Designing a minibinder against a Microviridae Hedgehog domain protein

The target was a Hedgehog N-terminal signalling domain-containing protein from unclassified Microviridae, or possibly one domain of it.

Target sequence: MYTVQFKDGVPTNTLENVMRMYMYILSYIHFTIFNKYMVITSTTDGKHGRNSLHYKGLAIDIRTKDKSAMQVNQFVNFVKFHFDKTLDVVLEKDHIHVEYDPK

Starting binder sequence: MDDFFMKLLNLVAKSVNKGYDLDEIIEILIEKMEELIEEDEETKKEAKRLKKALKEVDSVDGIVLAILEVMDEVEEEELQ

Structure prediction before any mutation:
């Protein structure tokens, strides 16, 4: 039910423990809102900014192309509401970026 | 989603980040559940179910998965 899927080629075992815990939590929220499995399109791979938390195993990108804008906003707002002190959530053109950056 | 479970999930993630082990996190969760029951006695039933589920857990990842499973069960029952 809360199975996390990874796009082909995305490293699956490179996340820091805390980000892996949030990955499970986000997967549950994702299934609840979208009735679809969460697909992670990036962890430590890819090209990001020099100081990107992706490279530290503290960020993930979540696929959005198969989802309505309304539900995507619901997901982003729900995560921001419950985890505003630990997670930063950014809706980008083709994915949702989530990173662990405690305030 | 229930505020009781969301608080516990956040606590697990924070405890993992601080480097606590399996037994330490379970103890922390039990203490937190007792605090939450004192604030709202109606959470006692949810806490009992979770404490039972936590006895079967053998990993830190399993703690989070157990909380999510119990939360899902409780929310499903509330829809009936």
């Amino acid at each position: 039910m809360y199975t996390v899927q990874f796009k082909d080629g995305v490293p699956t075992n490179t996340l820091e423990n805390v980000m892996r815990m949030y990955m499970y939590i986000l997967s549950y929220i994702h299934f609840t809102i979208f009735n679809k499995y969460m697909v992670i399109t990036s962890t430590t791979d890819g090209k990001h900014g020099r100081n990107s938390l992706h490279y530290k195993g503290l960020a993930i990108d979540i696929r959005t192309k198969d989802k309505s804008a309304m539900q995507v906003n619901q997901f982003v707002n729900f995560v921001k509401f419950h985890f505003d002190k630990t997670l930063d959530v950014v809706l980008e053109k083709d994915h949702i970026h989530v990173e662990y950056d405690p305030k | 989603m229930d505020d009781f479970f969301m608080k516990l999930l956040n606590l697990v993630a924070k405890s993992v980040n601080k480097g606590y082990d399996l037994d330490e996190i379970i103890e922390i969760l039990i203490e937190k559940m007792e605090e939450l029951i004192e604030e709202d006695e109606e959470t006692k039933k949810e806490a009992k179910r979770l404490k039972k589920a936590l006895k079967e857990v053998d990993s830190v990842d399993g703690i989070v998965l157990a909380i999510l499973e119990v939360m899902d069960e409780v929310e499903e029952e509330e829809l009936q």

All structures and outcomes here were computed predictions, and none was confirmed by experiment.

The first candidate combined K14L in binder helix 1 with L65I and L68M in helix 4. K14 had grazed target T86, L65 had rested on target Y24, and L68 on target Y2, Y24 and Y28. Together they made little difference to predicted binding, so the starting design remained the incumbent, the base for further substitutions. L14 settled against target T86, I65 switched to target M1, and M68 added target I25. Those gains may have been offset as binder M6 left target F83 and binder V64 left target M21.

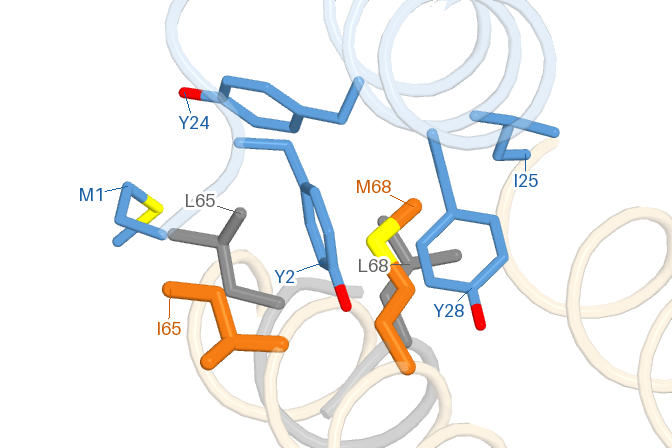
L68M and L65I beside target M1, Y2, Y24, I25 and Y28, with old side chains gray, new ones orange and target residues blue. Dashes in these pictures mark polar contacts in a single prediction; the description keeps to bonds found in a majority of the models.

Next came K14R and V16L, both in helix 1, where K14 had brushed target T86 and V16 had sat against target N17 and M21. The computed verdict was a large loss. R14 leaned on target T86, but L16 no longer reached target M21, and binder N17 lost target V18. Leucine may have fitted poorly in the valine's space, though it was not tested alone.

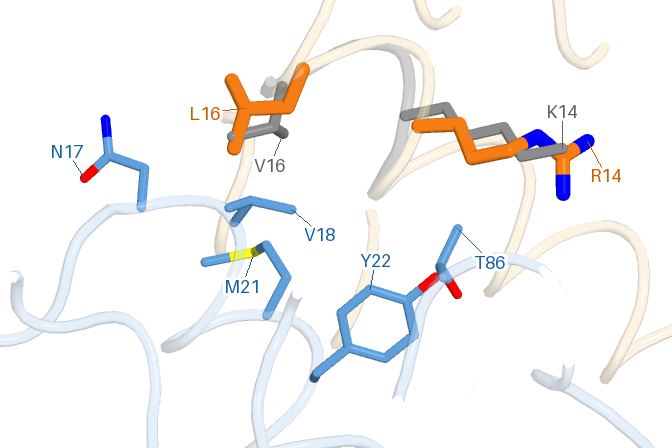
V16L and K14R near target N17, V18, M21, Y22 and T86.

A13S, D61E and L68V went in together. A13 had touched target Y22, D61 had formed a salt bridge with target R20 and a hydrogen bond with target Y24, and L68 had met target Y2, Y24 and Y28. With these substitutions, the binder was predicted to bind far less tightly. E61 lost both polar interactions, and V68 only skimmed target Y24 and Y28. S13 hydrogen-bonded to target Y22 while binder N10 stopped doing so. Any of these changes could have contributed.

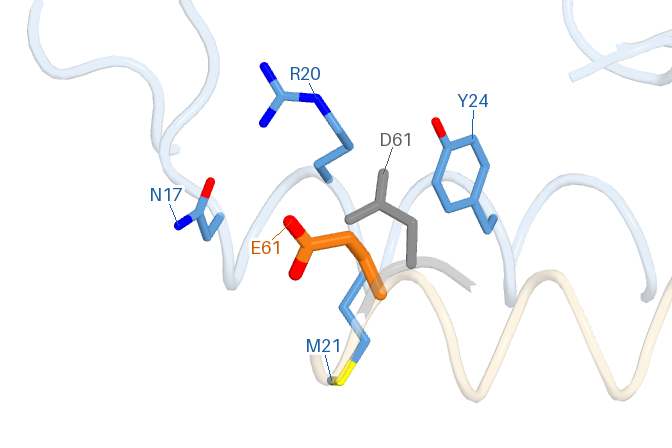
D61E with target N17, R20, M21 and Y24.

Another candidate paired N10D with K14M in helix 1. N10 had hydrogen-bonded to target Y22 and lain against target F83, while K14 had only marginal contact with target T86. This variant's predicted affinity fell sharply. It could not be placed reliably on the target, leaving no contacts to interpret. One possibility was that a charged carboxylate was costly to bury where the neutral amide had been.

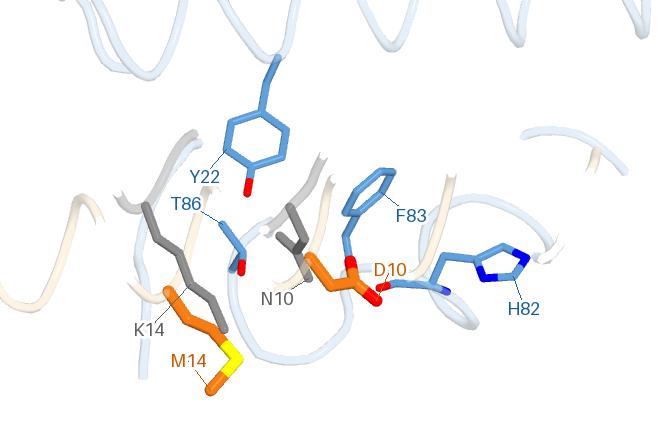
N10D and K14M with target Y22, H82, F83 and T86.

V16Y was combined with V60F and M71V in helix 4. V16 had contacted target N17 and M21, V60 had grazed target M21, and M71 had rested on target Y28. Modelled affinity was badly compromised. Y16 hydrogen-bonded to target N17 but traded target M21 for V18, F60 found no stable partner, and V71 stayed on target Y28. Binder N10 lost its hydrogen bond and binder M1 left target I29 and F78, suggesting that added bulk had displaced helix 1.

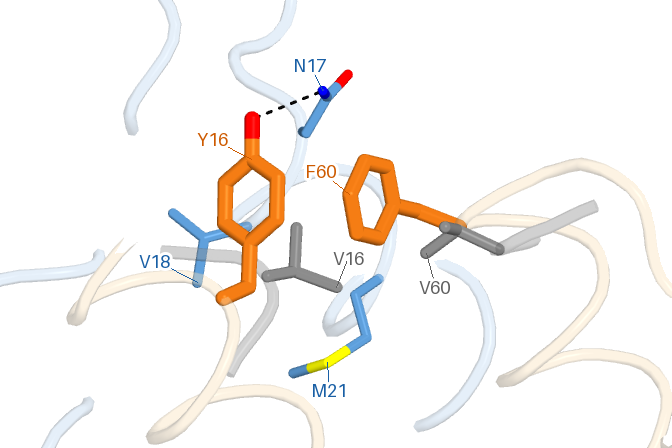
V16Y and V60F beside target N17, V18 and M21.

A13Y and D72V replaced a helix 1 alanine lying against target Y22 and a helix 4 aspartate lying against target Y28. The pair seemed to diminish predicted affinity severely. No dependable bound arrangement emerged. A tyrosine may simply have been too large for the alanine's space, although the valine could also have been responsible.

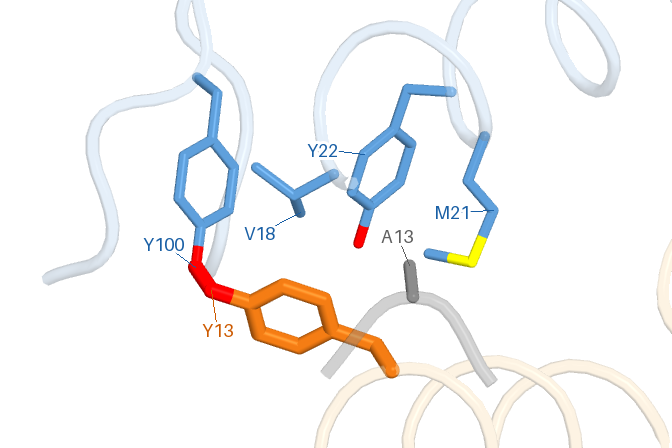
A13Y among target V18, M21, Y22 and Y100.

Then there was K14L with D61Y. K14 had skimmed target T86, and D61 had made its polar bonds to target R20 and Y24. The combination hurt predicted binding greatly. L14 touched target T86 and Y61 touched target Y24, but the salt bridge and hydrogen bond vanished, as did the packing of binder V64 and L65. Since K14L had been tolerated in the first candidate, D61Y was the likelier cause.

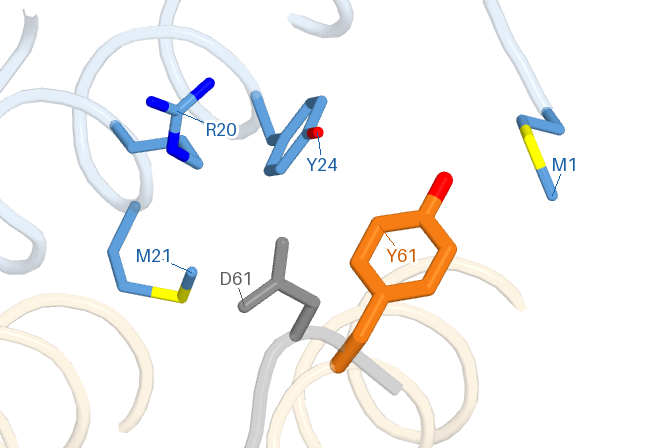
D61Y near target M1, R20, M21 and Y24.

N10L and V64L altered both contacting helices. N10 had engaged target Y22 and F83, and V64 had covered target M21 and Y24. The prediction came back as a heavy loss. L64 added target I25, and L10 met target H82 and F83 but could not hydrogen-bond to target Y22. Contacts at the binder's N-terminus also rearranged. Extra hydrophobic contact apparently did not make up for these disruptions.

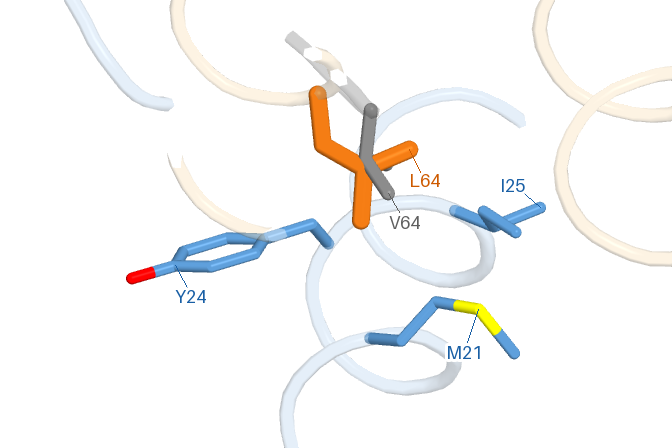
V64L against target M21, Y24 and I25.

M1N, N10H and A13W formed the next candidate. Binder M1, in the N-terminal loop, had lain across target Y28, I29, T32 and F78, while N10 and A13 had shared target Y22 and N10 also touched target F83. With this trio, the binder was expected to hold the target much more weakly. Its placement was too uncertain to assign contacts, but crowding two rings beside target Y22 was a plausible problem.

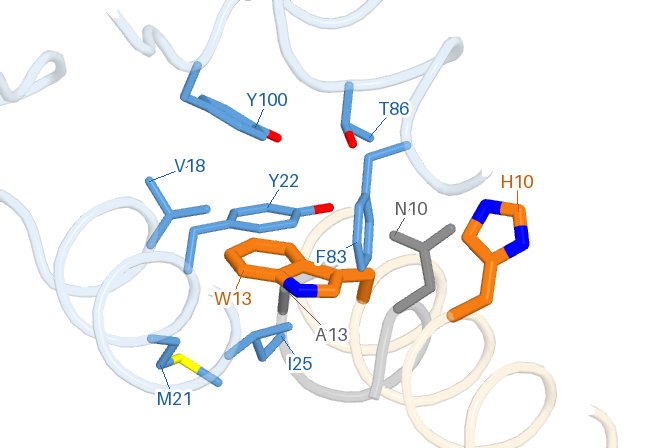
A13W and N10H with target residues including M21, Y22, I25 and F83.

M1F was tried with A13S. Binder M1 had covered target Y28, I29, T32 and F78, and A13 had abutted target Y22. The variant's computed affinity decreased steeply. F1 kept the methionine's partners, while S13 reached target F83 and hydrogen-bonded to target Y22. Binder N10 lost its own bond to that tyrosine, just as in the earlier A13S candidate, so the serine may have competed for the same hydroxyl.

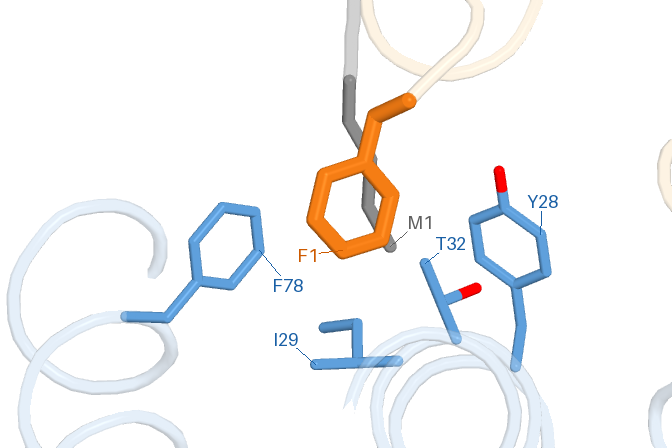
M1F beside target Y28, I29, T32 and F78.

M6L and V16Y changed opposite ends of helix 1, where M6 had touched target H82 and F83 and V16 had touched target N17 and M21. Predicted affinity ranked as severely compromised. L6 made no lasting contact, Y16 lay on target V18 and M21, and binder N10 came away from target Y22 and F83. Both V16Y candidates thus lost the N10 hydrogen bond, hinting that the large ring shifted the helix.

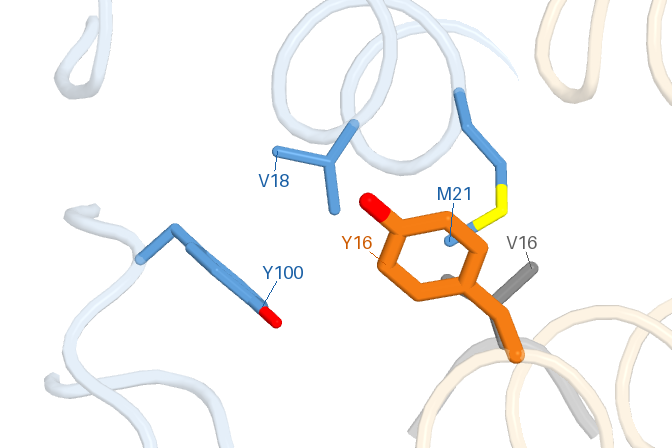
V16Y with target V18, M21 and Y100, the old binder laid onto the new pose.

D3S in helix 1 was paired with L65F in helix 4. D3 had no consistent target partner, and L65 had rested on target Y24. The pair seemed to enhance affinity in the prediction, and this candidate became the incumbent, carrying both substitutions forward. S3 still had no partner and F65 stayed on target Y24. Binder N10 gained a hydrogen bond to target T86, while binder L68 left target Y24. Packing between aromatic rings may have helped, but neither substitution was isolated.

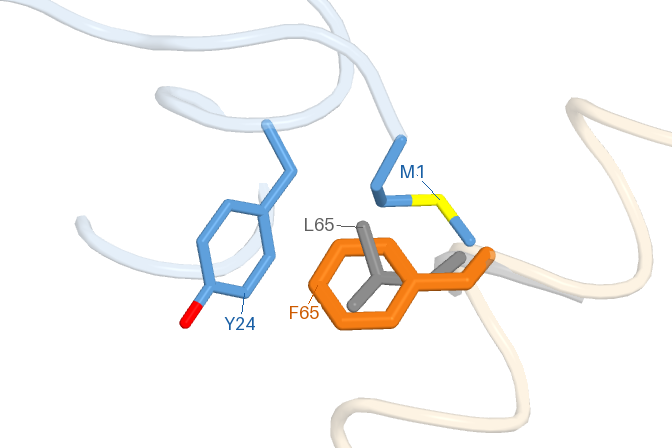
L65F near target M1 and Y24.

K14R and R49M were made on that new incumbent. K14 now lay against target T86, while R49, in helix 3, had no regular contact with the target. This pair hurt predicted binding. R14 kept target T86 and M49 remained unengaged. Binder E75 lost its hydrogen bond to target Y28, but the contacts at the substituted positions did not explain the decline.

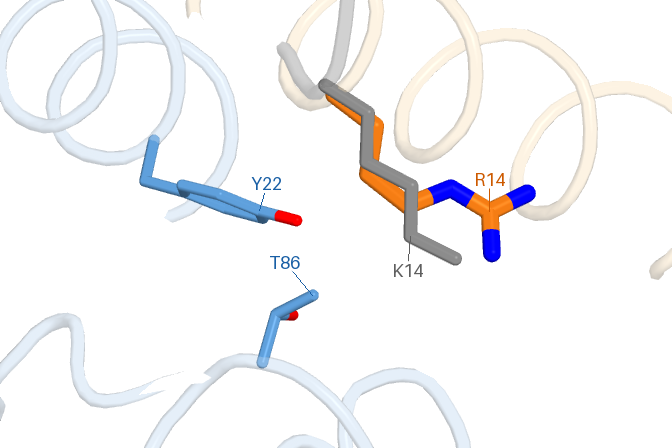
K14R beside target Y22 and T86.

L9E, F65Y and L68F replaced hydrophobic interface residues. L9, in helix 1, had touched target I25, F65 had touched target Y24, and L68 target Y2 and Y28. The modelled verdict was a major loss. No trustworthy complex was obtained. Placing a charge against hydrophobic target I25 was a reasonable suspect, though the other substitutions could not be cleared.

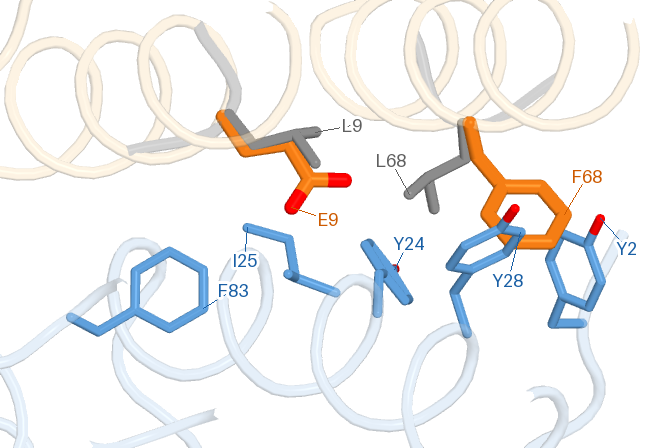
L68F and L9E with target Y2, Y24, I25, Y28 and F83, the variant laid onto the earlier design's pose.

F65M, D72N and E75M all fell in helix 4. F65 had sat on target Y24, and D72 and E75 had each hydrogen-bonded to target Y28. With these changes, the modelled binder appeared to bind far less tightly. M65 and N72 still touched their tyrosines, but M75 hardly reached target Y28, and both hydrogen bonds were gone. Carboxylates are good acceptors for a tyrosine hydroxyl, so removing them probably mattered, perhaps along with losing the ring at 65.

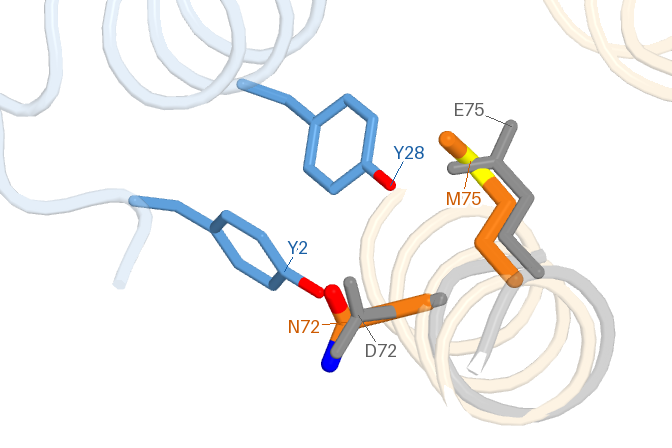
D72N and E75M near target Y2 and Y28.

D61E returned, now with L68W. D61 had bonded to target R20 and Y24, and L68 had contacted target Y2 and Y28. This variant's expected affinity dropped a long way. W68 kept the same partners, and E61 held the salt bridge but lost the hydrogen bond to target Y24. Binder N10, V64 and D72 also shed contacts. Both D61E candidates lacked that hydrogen bond, suggesting that glutamate was too long, although the tryptophan's bulk may have contributed here.

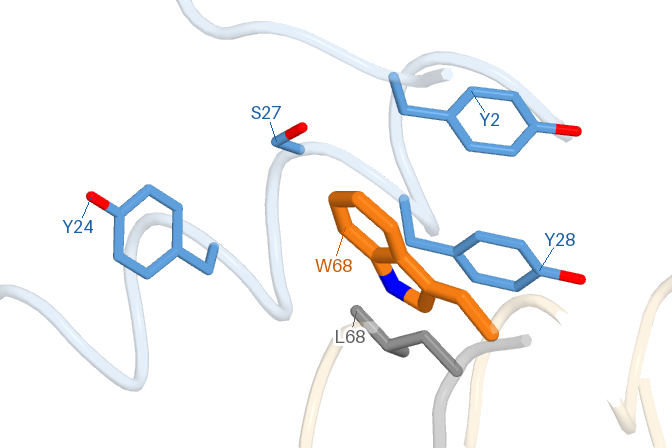
L68W among target Y2, Y24, S27 and Y28.

N10G and L68Y followed. N10 had hydrogen-bonded to target Y22 and T86 and touched target F83, and L68 had lain on target Y2 and Y28. Computed affinity was heavily compromised. G10, with no side chain, lost both bonds. Y68 hydrogen-bonded to the backbone of target Y24 and I25 but left target Y2, and binder V64 lost its packing. The new bonds apparently could not offset the losses on both helices.

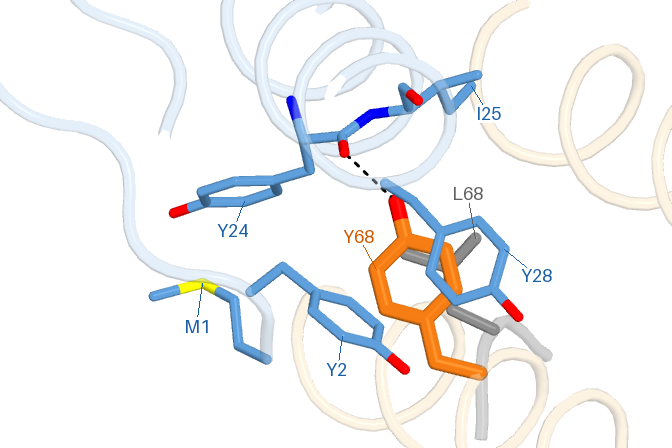
L68Y with target M1, Y2, Y24, I25 and Y28.

L9E was also paired with E69P in helix 4. L9 had rested on target I25, and E69 had just brushed target M1. The pair seemed to diminish modelled affinity drastically. As with the earlier L9E candidate, no reliable binding mode was found. That fitted a penalty for burying charge, though proline could also have distorted helix 4.

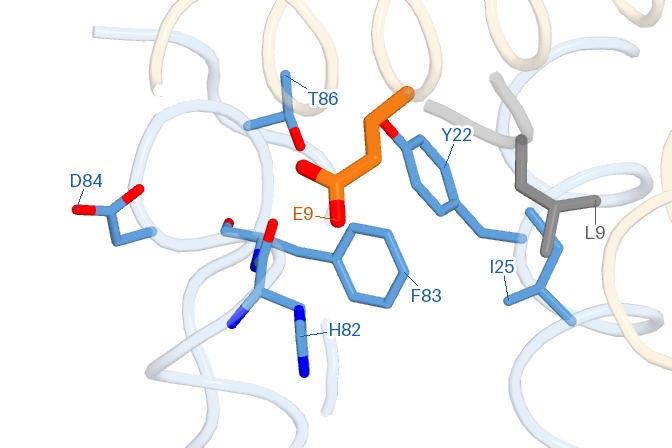
L9E with target residues including Y22, I25, H82 and F83, the variant laid onto the earlier design's pose.

Then came M6Y and N17G in helix 1, with M71Q in helix 4. In the incumbent, M6 had touched target F78 and H82, binder N17 had touched target V18 and hydrogen-bonded to target Y100, and M71 had met target Y28. The set helped predicted binding, and this candidate became the incumbent. Y6 spread across target I29, F78, H82 and F83, while binder M1 withdrew from target Y28, I29 and T32. G17 gave up target Y100, and Q71 stayed on target Y28. The tyrosine's broader coverage of a largely aromatic patch was a plausible reason, but the credit could not be divided among the substitutions.

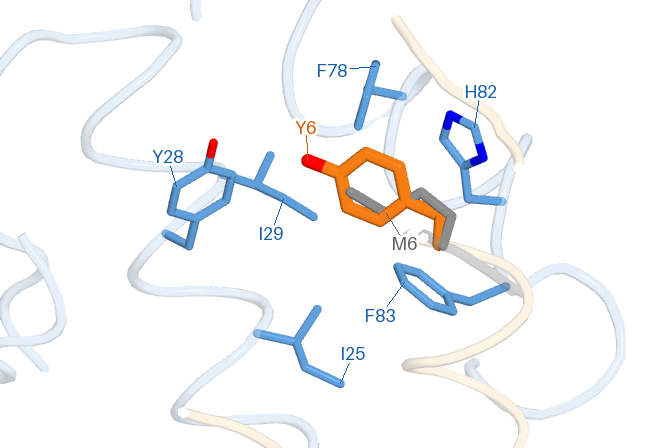
M6Y beside target I25, Y28, I29, F78, H82 and F83.

That candidate was the best design overall. It carried D3S, M6Y, N17G, L65F and M71Q, had a confidently modelled interface, and was predicted to bind better than the starting design.

Final binder sequence: MDSFFYKLLNLVAKSVGKGYDLDEIIEILIEKMEELIEEDEETKKEAKRLKKALKEVDSVDGIVFAILEVQDEVEEEELQ

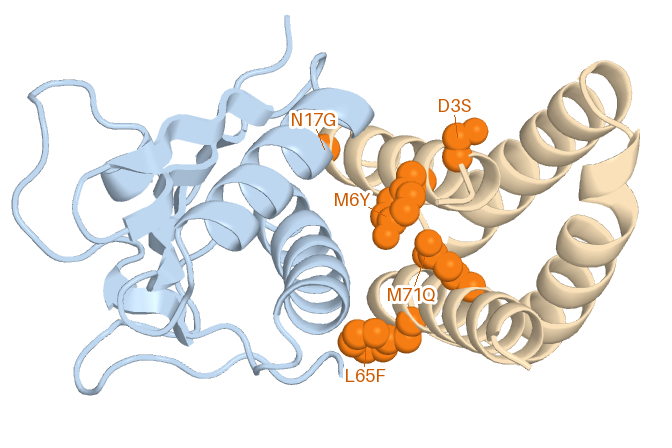
The whole final complex, with the target pale blue, the binder pale orange and side chains that differ from the start as orange spheres.

Since substitutions always came in groups, the preferences at single positions remained inferences. On binder helix 1, the predictions favored asparagine at 10, bonding to target Y22 and T86. Every candidate that lost the bond to target Y22 fared far worse. Around it they favored leucine at 9 against target I25, a small nonpolar alanine at 13 against target Y22, a compact valine at 16 against target N17 and M21, and tyrosine at 6 across target I29, F78, H82 and F83.

On binder helix 4, they favored a short acid, aspartate, at 61 for target R20 and Y24, valine at 64 for target M21 and Y24, and phenylalanine at 65 for target Y24. Position 68 suited leucine, or perhaps methionine, against target Y2 and Y28, and positions 72 and 75 suited acids beside target Y28. Binder positions 3, 17 and 71 accepted change. The predictions argued against charge at 9, any tested replacement at 10 or 61, serine or a large ring at 13, arginine at 14, extra bulk at 16, and valine or an aromatic ring at 68.